# Design review: a minibinder for a HEAT repeat protein

A tryptophan stood at the heart of the site on this target, a HEAT repeat domain-containing protein from Pseudomonadota. It had a phenylalanine beside it and further aromatic and acidic side chains on the surrounding helices. The starting minibinder, 78 residues long, laid its first two helices across this surface.

Target sequence: MSPVNVDEWLNEILSRDAMTFEEAYWGERPPANEAVPRILQALTAPLDSYTRGKLIELLGECEDLSVLHVLEKELLSPDESMQFWASLSIDALNSLAPWQKSST

Starting binder sequence: GNEERRRRIYRLASEVIEAARRISPELSRIFRRFFWFAFDPILELKESGEIEDEEFEERLDRFESSSREFLELLRAAQ

Predicted complex (target, then binder):
Amino acid sequence: MSPVNVDEWLNEILSRDAMTFEEAYWGERPPANEAVPRILQALTAPLDSYTRGKLIELLGECEDLSVLHVLEKELLSPDESMQFWASLSIDALNSLAPWQKSST
Amino acid sequence: GNEERRRRIYRLASEVIEAARRISPELSRIFRRFFWFAFDPILELKESGEIEDEEFEERLDRFESSSREFLELLRAAQ
Repeated sequence: MSPVNVDEWLNEILSRDAMTFEEAYWGERPPANEAVPRILQALTAPLDSYTRGKLIELLGECEDLSVLHVLEKELLSPDESMQFWASLSIDALNSLAPWQKSST
Repeated sequence: GNEERRRRIYRLASEVIEAARRISPELSRIFRRFFWFAFDPILELKESGEIEDEEFEERLDRFESSSREFLELLRAAQ
């Protein structure tokens, strides 16, 4: 099985097609240490609220507490959906939510 | 208003996800996925004008009702 390419995976995560996103989200993910820098870079671009929320939620499962400062800044966002996803991701990081999905 | 309803729904979703996490982190991720596929697209469709107020309210009612049922079940399972 070929390794999951981070850039291709992230393009699928950013897709507005729900089926494409779902297959990437629940399928095999690239290693978190490769994905996190790309996710953080994507968050520097102007993204719609739905797309930003997908990235913020993923950070909650990255198993890397260094992203807490990014999430804490999103708690100050005027966008209620960013506040919601950031709060959940902070809780997920503190609860050690796993990056790789189980097949349940 | 609609803003108060949105805040109530976000709070309800947070309670569902938190109750699920107390059972297992994997269950919490399933309910976060449910919220993504059920709630956020409803907001996007309304903002783009693809659905009107009546359909928007109907979808929100169904989402809110389902979420309350999940919360009751999850808290009973604790």

Every structure and binding outcome here is a computed prediction, with no experimental measurement behind it. Each step applied one or more binder mutations to the running best and was judged against it.

## 1. Ile17→Thr

The predicted binding call for Ile17→Thr was a loss. Ile17, on the binder's first helix, had rested against the target's Leu88, and the variant could not be placed reliably. Threonine is smaller and more polar, so it probably made a poorer partner for leucine. Isoleucine stayed.

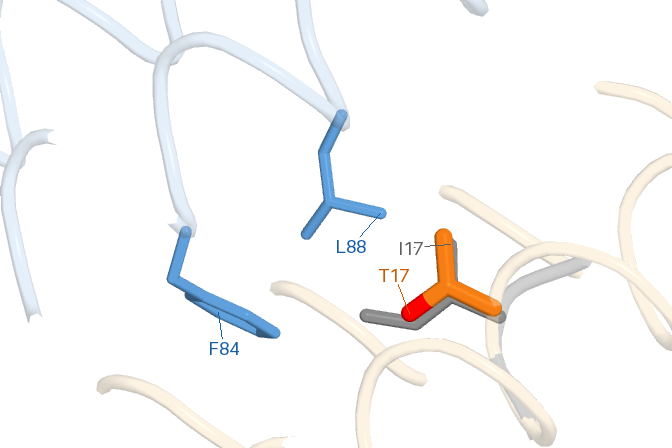
Ile17→Thr laid onto the earlier pose near target Phe84 and Leu88, with the old side chain gray, the new one orange and target residues blue. These views use one predicted model apiece and draw its polar contacts as dashes; the discussion ignores those that don't recur across predictions.

## 2. Glu44→Tyr

The Glu44→Tyr variant's modelled grip was about as tight as before. Glu44, on the second helix, had only grazed the target's Tyr50, whereas tyrosine lay against target Arg16 and Tyr50. The added contact brought no evident benefit, and the mutation was dropped.

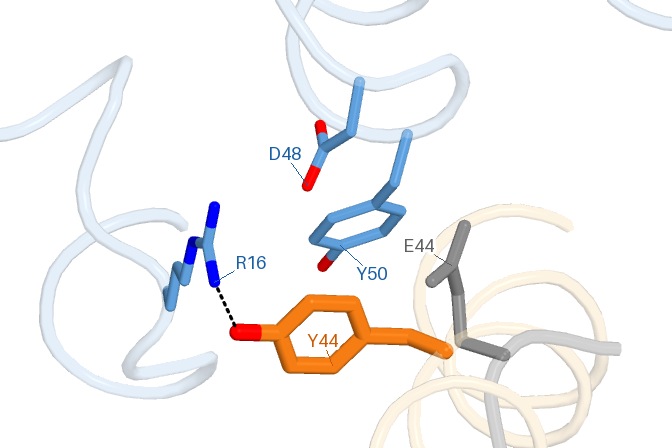
Glu44→Tyr with target Arg16, Asp48 and Tyr50.

## 3. Phe35→Leu

With Phe35→Leu, the binder was predicted to bind less readily. Phe35, on the second helix, had met the target's Phe84 and Trp85, and no dependable arrangement emerged for the variant. Leucine is also hydrophobic, which suggested that shape mattered against these rings. The running best was unchanged.

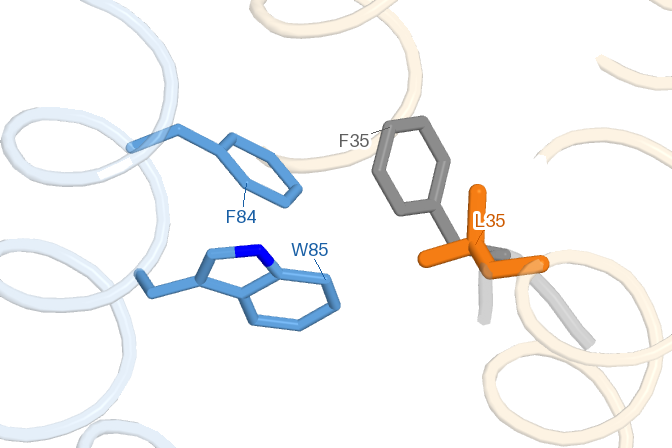
Phe35→Leu beside target Phe84 and Trp85.

## 4. Tyr10→Lys

Following Tyr10→Lys, the binder was expected to bind less tightly. Tyr10, on the first helix, had covered the target's Glu80, Ser81 and Phe84; with lysine, the docking became uncertain. A possible charge pair with Glu80 apparently could not replace a broad aromatic face, and tyrosine remained.

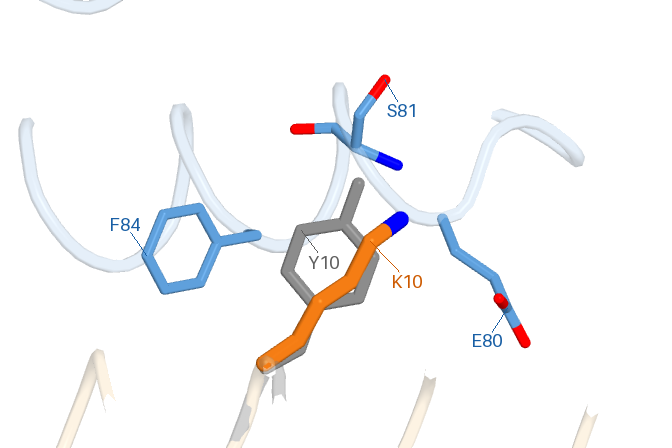
Tyr10→Lys overlaid on the earlier pose, with target Glu80, Ser81 and Phe84.

## 5. Arg33→Lys

When the binder underwent Arg33→Lys, its complex was predicted to form less readily. Arg33, on the second helix, had leaned on the target's Trp26 and formed a salt bridge with Glu22. The variant had no trustworthy placement and was discarded. Lysine retained the charge, so arginine's reach or its flat guanidinium group may have been what counted.

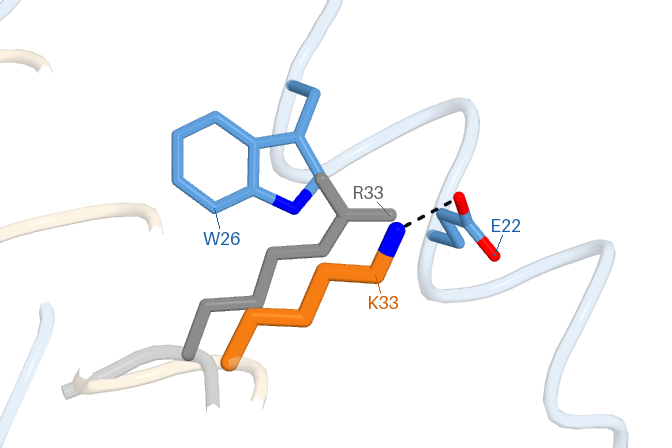
Arg33→Lys near target Glu22 and Trp26.

## 6. Arg32→Lys

For Arg32→Lys, the computed binding call was a gain. On the second helix, Arg32 had contacted the target's Glu57 and Trp85, with salt bridges to Glu57 and Glu61. Lysine preserved all but the Glu61 bridge, so the contacts did not explain the improvement. Lys32 entered the running best.

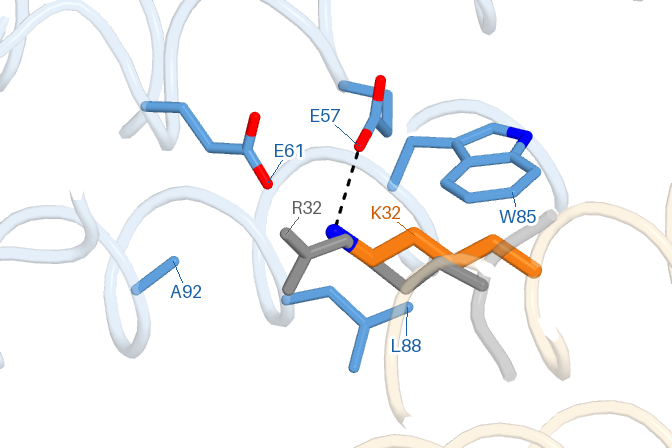
Arg32→Lys among target Glu57, Glu61 and Trp85.

## 7. Tyr10→His and Glu44→Tyr

The predicted grip of the variant carrying Tyr10→His and Glu44→Tyr was far looser. In the running best, Tyr10 lay over target Glu80, Ser81 and Phe84, and Glu44 now paired with target Arg16. The variant found no convincing position, and neither mutation was kept. Earlier steps made histidine the likelier culprit, but losing the Arg16 salt bridge could also have contributed.

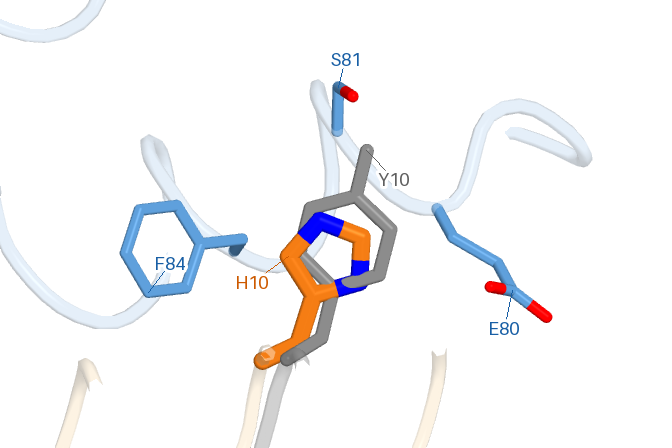
Tyr10→His with target Glu80, Ser81 and Phe84.

## 8. Ile17→Pro

Carrying Ile17→Pro, the binder was expected to bind far less readily. Isoleucine's contact with target Leu88 gave way to an unresolved binding mode. Proline lacks the backbone hydrogen needed for helical hydrogen bonding, so it probably distorted the first helix as well as removing hydrophobic bulk. It was rejected.

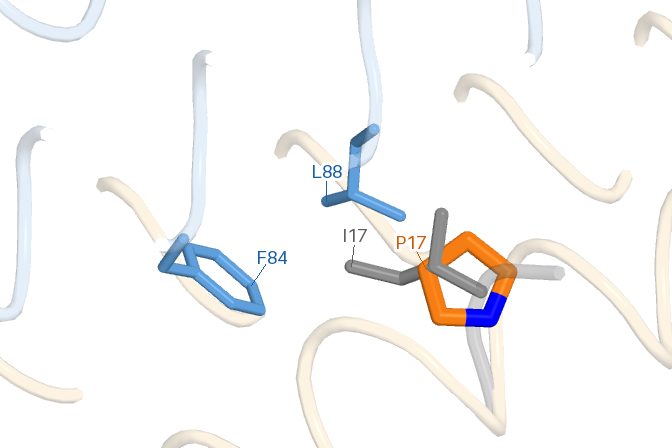
Ile17→Pro superimposed on the earlier pose, near target Phe84 and Leu88.

## 9. Ile30→Leu

After Ile30→Leu, the binder was predicted to bind about as tightly as the running best. Ile30, on the second helix, had just brushed the target's Trp26, and leucine met that ring more fully. Either hydrophobic side chain seemed adequate, and isoleucine stayed.

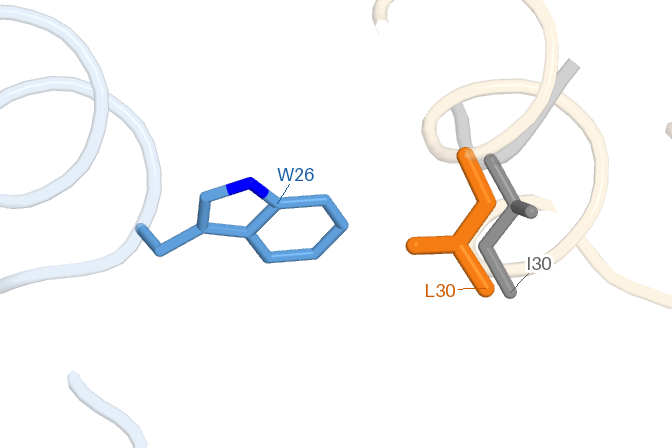
Ile30→Leu beside target Trp26.

## 10. Arg6→Lys

Once the binder underwent Arg6→Lys, its modelled complex formed more readily. Arg6, on the first helix, had made a salt bridge with the target's Glu80, which lysine scarcely reached. Elsewhere, binder Ile30 settled against target Trp26, while binder Glu3 approached the like-charged Glu80. These mixed changes offered no clear explanation. Lys6 was carried forward.

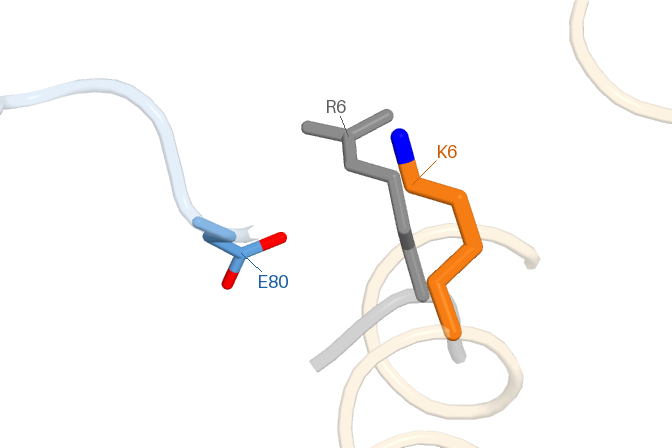
Arg6→Lys near target Glu80.

## 11. Trp36→Phe and Asp40→Leu

The predicted call for Trp36→Phe with Asp40→Leu, both on the second helix, was a gain in binding. Trp36 had spanned the target's Phe21, Tyr25, Tyr50, Lys54, Glu57 and Trp85; the smaller ring retained Tyr50, Lys54 and Trp85. Leu40 only skimmed target Tyr50, against which aspartate had rested.

Binder Lys6 also gained a salt bridge to target Glu80, binder Glu18 reached Leu88, and binder Arg33 shifted its packing from Glu22 to Phe21. The interface may have settled more comfortably as a whole, although neither mutation could be credited alone. Both were kept.

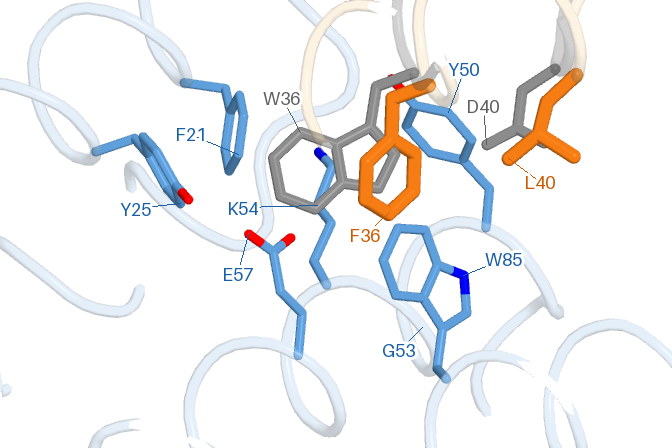
Trp36→Phe and Asp40→Leu among target Phe21, Tyr25, Tyr50, Lys54, Glu57 and Trp85.

## 12. Arg21→Lys and Phe35→Gln

With Arg21→Lys and Phe35→Gln, the computed grip was far looser than before. Arg21, on the first helix, had touched target Ala92, and Phe35 had sat against target Phe84 and Trp85. No reliable complex emerged. A polar amide against those rings was a plausible liability, but the effects could not be separated. Both mutations were dropped.

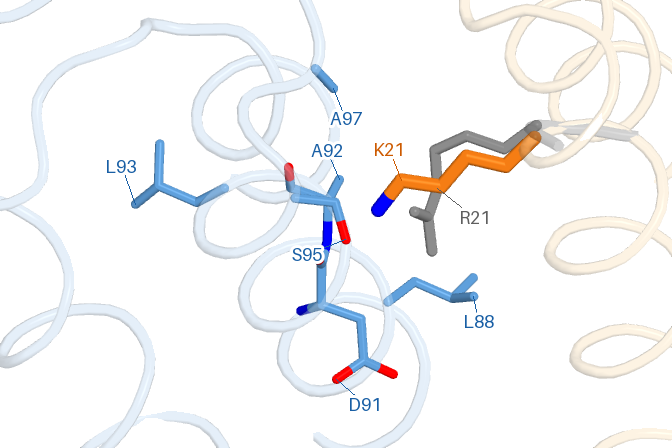
Arg21→Lys laid onto the earlier pose, near target Asp91, Ala92 and Ser95.

## 13. Lys32→Arg

Given Lys32→Arg, the binder was predicted to bind far less readily. Lys32 had lain against target Glu57 and Trp85, by now bridging to Glu61, and restoring arginine left the binder's position in doubt. Together with step 6, this suggested that the slimmer cation fitted better here. Lysine was retained.

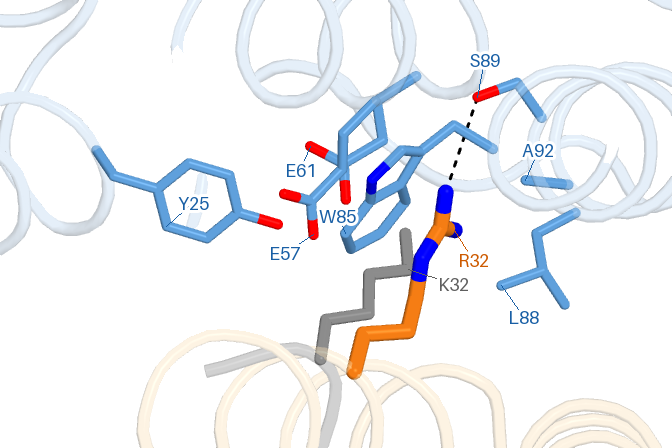
Lys32→Arg among target Tyr25, Glu57, Glu61 and Trp85.

## 14. Arg29→Leu

Following Arg29→Leu, the binder was expected to bind far less tightly. Its Arg29, on the second helix, had contacted target Tyr25, Trp26 and Gln100, formed a salt bridge with Glu61 and hydrogen-bonded to the Pro98 backbone. The variant could not be docked with confidence and was set aside. Losing those polar bonds probably outweighed any relief of repulsion from the target's own Arg29.

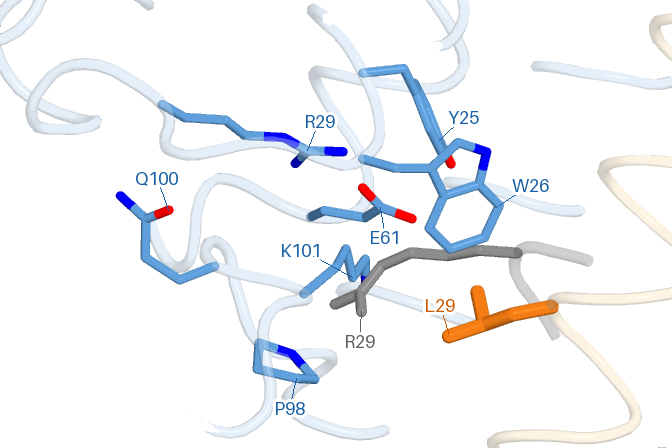
Binder Arg29→Leu with target Tyr25, Trp26, Arg29, Glu61, Pro98 and Gln100.

## 15. Phe35→Val

When the binder underwent Phe35→Val, its complex was predicted to form far more readily. Valine kept the contacts with target Phe84 and Trp85, while the binder's neighboring Phe36 gained contact with target Gly53 and Glu57 and a backbone hydrogen bond to Tyr50. The compact side chain may have let the helix seat more closely. Leucine, tried earlier in a different background, was perhaps too long to do the same. Val35 joined the running best.

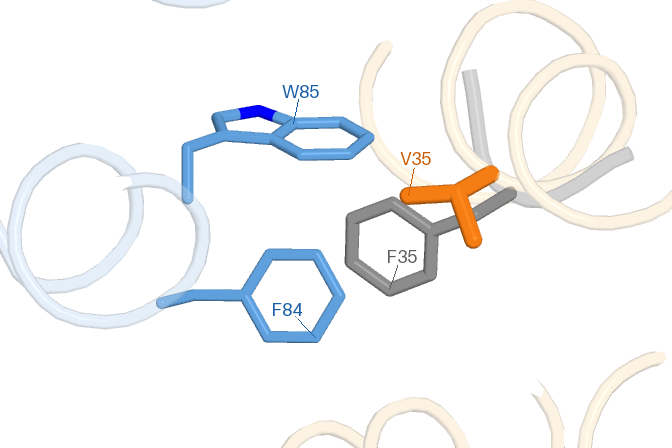
Phe35→Val against target Phe84 and Trp85.

## 16. Ser14→Ala

The modelled binding call for Ser14→Ala was a gain. Ser14, on the first helix, had made only glancing contact with target Phe84 and Leu88, whereas alanine nestled against Phe84. Removing a hydroxyl from this hydrophobic patch probably helped, as might alanine's preference for helices. Ala14 was adopted.

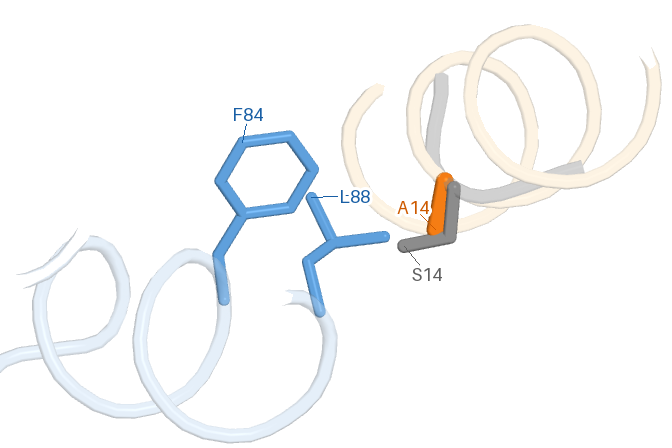
Ser14→Ala beside target Phe84 and Leu88.

## 17. Val35→Pro

The Val35→Pro variant's predicted grip was far looser. Proline still met target Trp85 but lost Phe84. The salt bridge from binder Lys6 to target Glu80 also disappeared, as did the contacts of binder Arg21 with Ala92 and binder Phe37 with Phe21. Such scattered losses were consistent with a distorted second helix. Valine stayed.

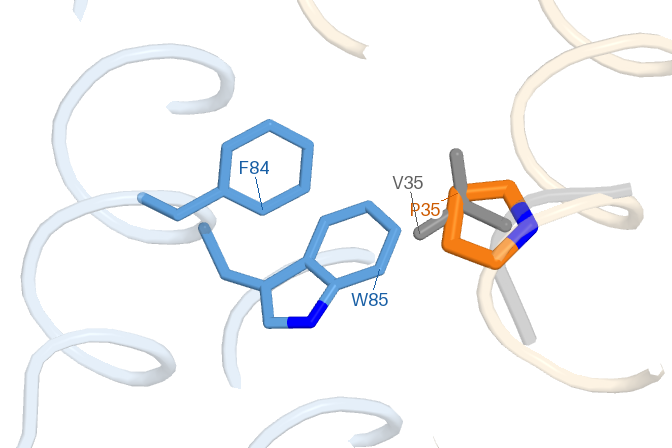
Val35→Pro near target Phe84 and Trp85.

## 18. Arg7→Val and Val35→Phe

With Arg7→Val and Val35→Phe, the binder was computed to bind far less readily. Position 7, on the first helix, hardly met target Glu80 in either form, and position 35 still contacted Phe84 and Trp85. However, binder Ala14 lost target Phe84, binder Phe36 lost Phe21 and its backbone bond to Tyr50, and the Arg29 residues of the two chains drew close. Step 15 suggested that the bulkier ring was responsible, although Arg7→Val was never tested alone. Neither was kept.

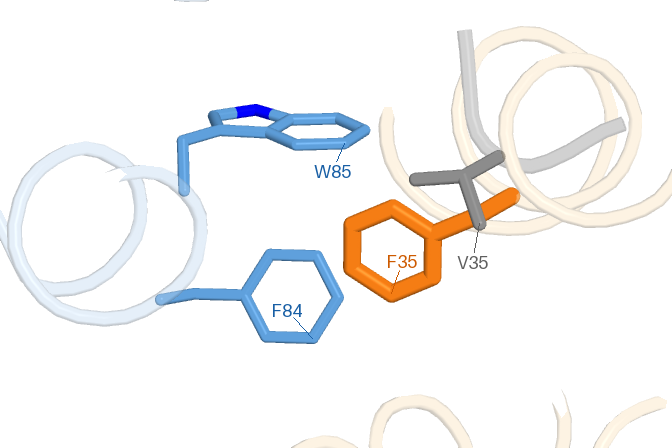
Val35→Phe with target Phe84 and Trp85.

## 19. Arg29→Ser

After Arg29→Ser, the binder was predicted to bind far less tightly. Serine still touched target Tyr25 and Trp26 and hydrogen-bonded to Tyr25, Glu61 and Gln100, but lacked arginine's Glu61 salt bridge and Pro98 backbone bond. Binder Lys32 also lost its bridge to Glu61, while binder Ala14 and Phe36 parted from target Phe84 and Phe21, respectively. A short, neutral side chain apparently could not replace arginine's charge and reach, and Arg29 remained.

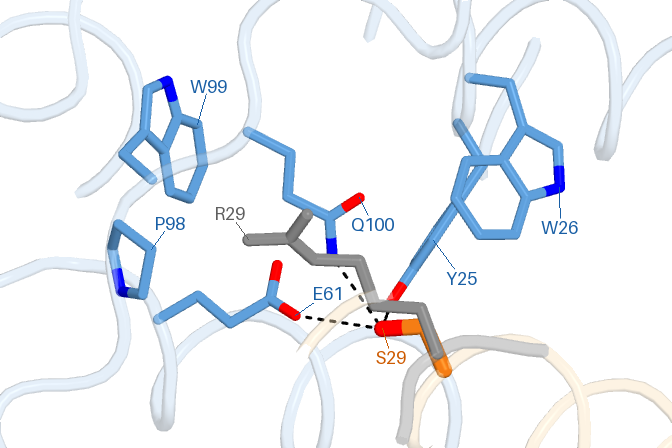
Arg29→Ser among target Tyr25, Trp26, Glu61, Pro98 and Gln100.

## The resulting design

The best design overall came from step 16 and carried Arg6→Lys, Ser14→Ala, Arg32→Lys, Phe35→Val, Trp36→Phe and Asp40→Leu. Its predicted binding was far better than that of the starting design, and its interface was modelled with confidence.

Final binder sequence: GNEERKRRIYRLAAEVIEAARRISPELSRIFKRFVFFAFLPILELKESGEIEDEEFEERLDRFESSSREFLELLRAAQ

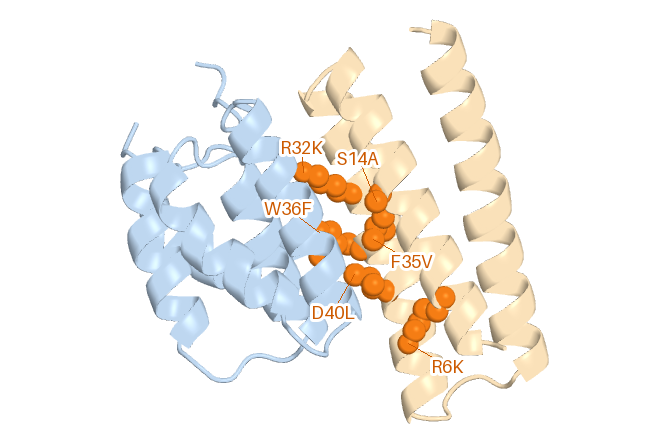
The whole final complex, with the target pale blue, the binder pale orange and side chains that differ from the start shown as orange spheres.

## What this target wants from a binder

On the binder's first helix, the predictions favored a hydrophobic face against target Phe84 and Leu88, made of tyrosine at 10, alanine at 14 and isoleucine at 17. On the second, they favored a compact valine at 35 against target Phe84 and Trp85. Phenylalanine at 36 and leucine at 40, near target Tyr50 and Trp85, were supported only as a pair.

The target's acidic residues were best met by particular cations: binder Arg29 for Glu61, Arg33 for Glu22, Lys32 for Glu57 and Glu61, and Lys6 for Glu80. Arginine and lysine were not interchangeable at 6, 32 or 33.

The predictions argued against proline within either contact helix, polar replacements at 17 and probably 35, renewed bulk at 35, and removal of the charge at 29. Fuller contact from binder positions 30 and 44 made little difference, so the fit of each side chain appeared to matter more than the amount of target it touched.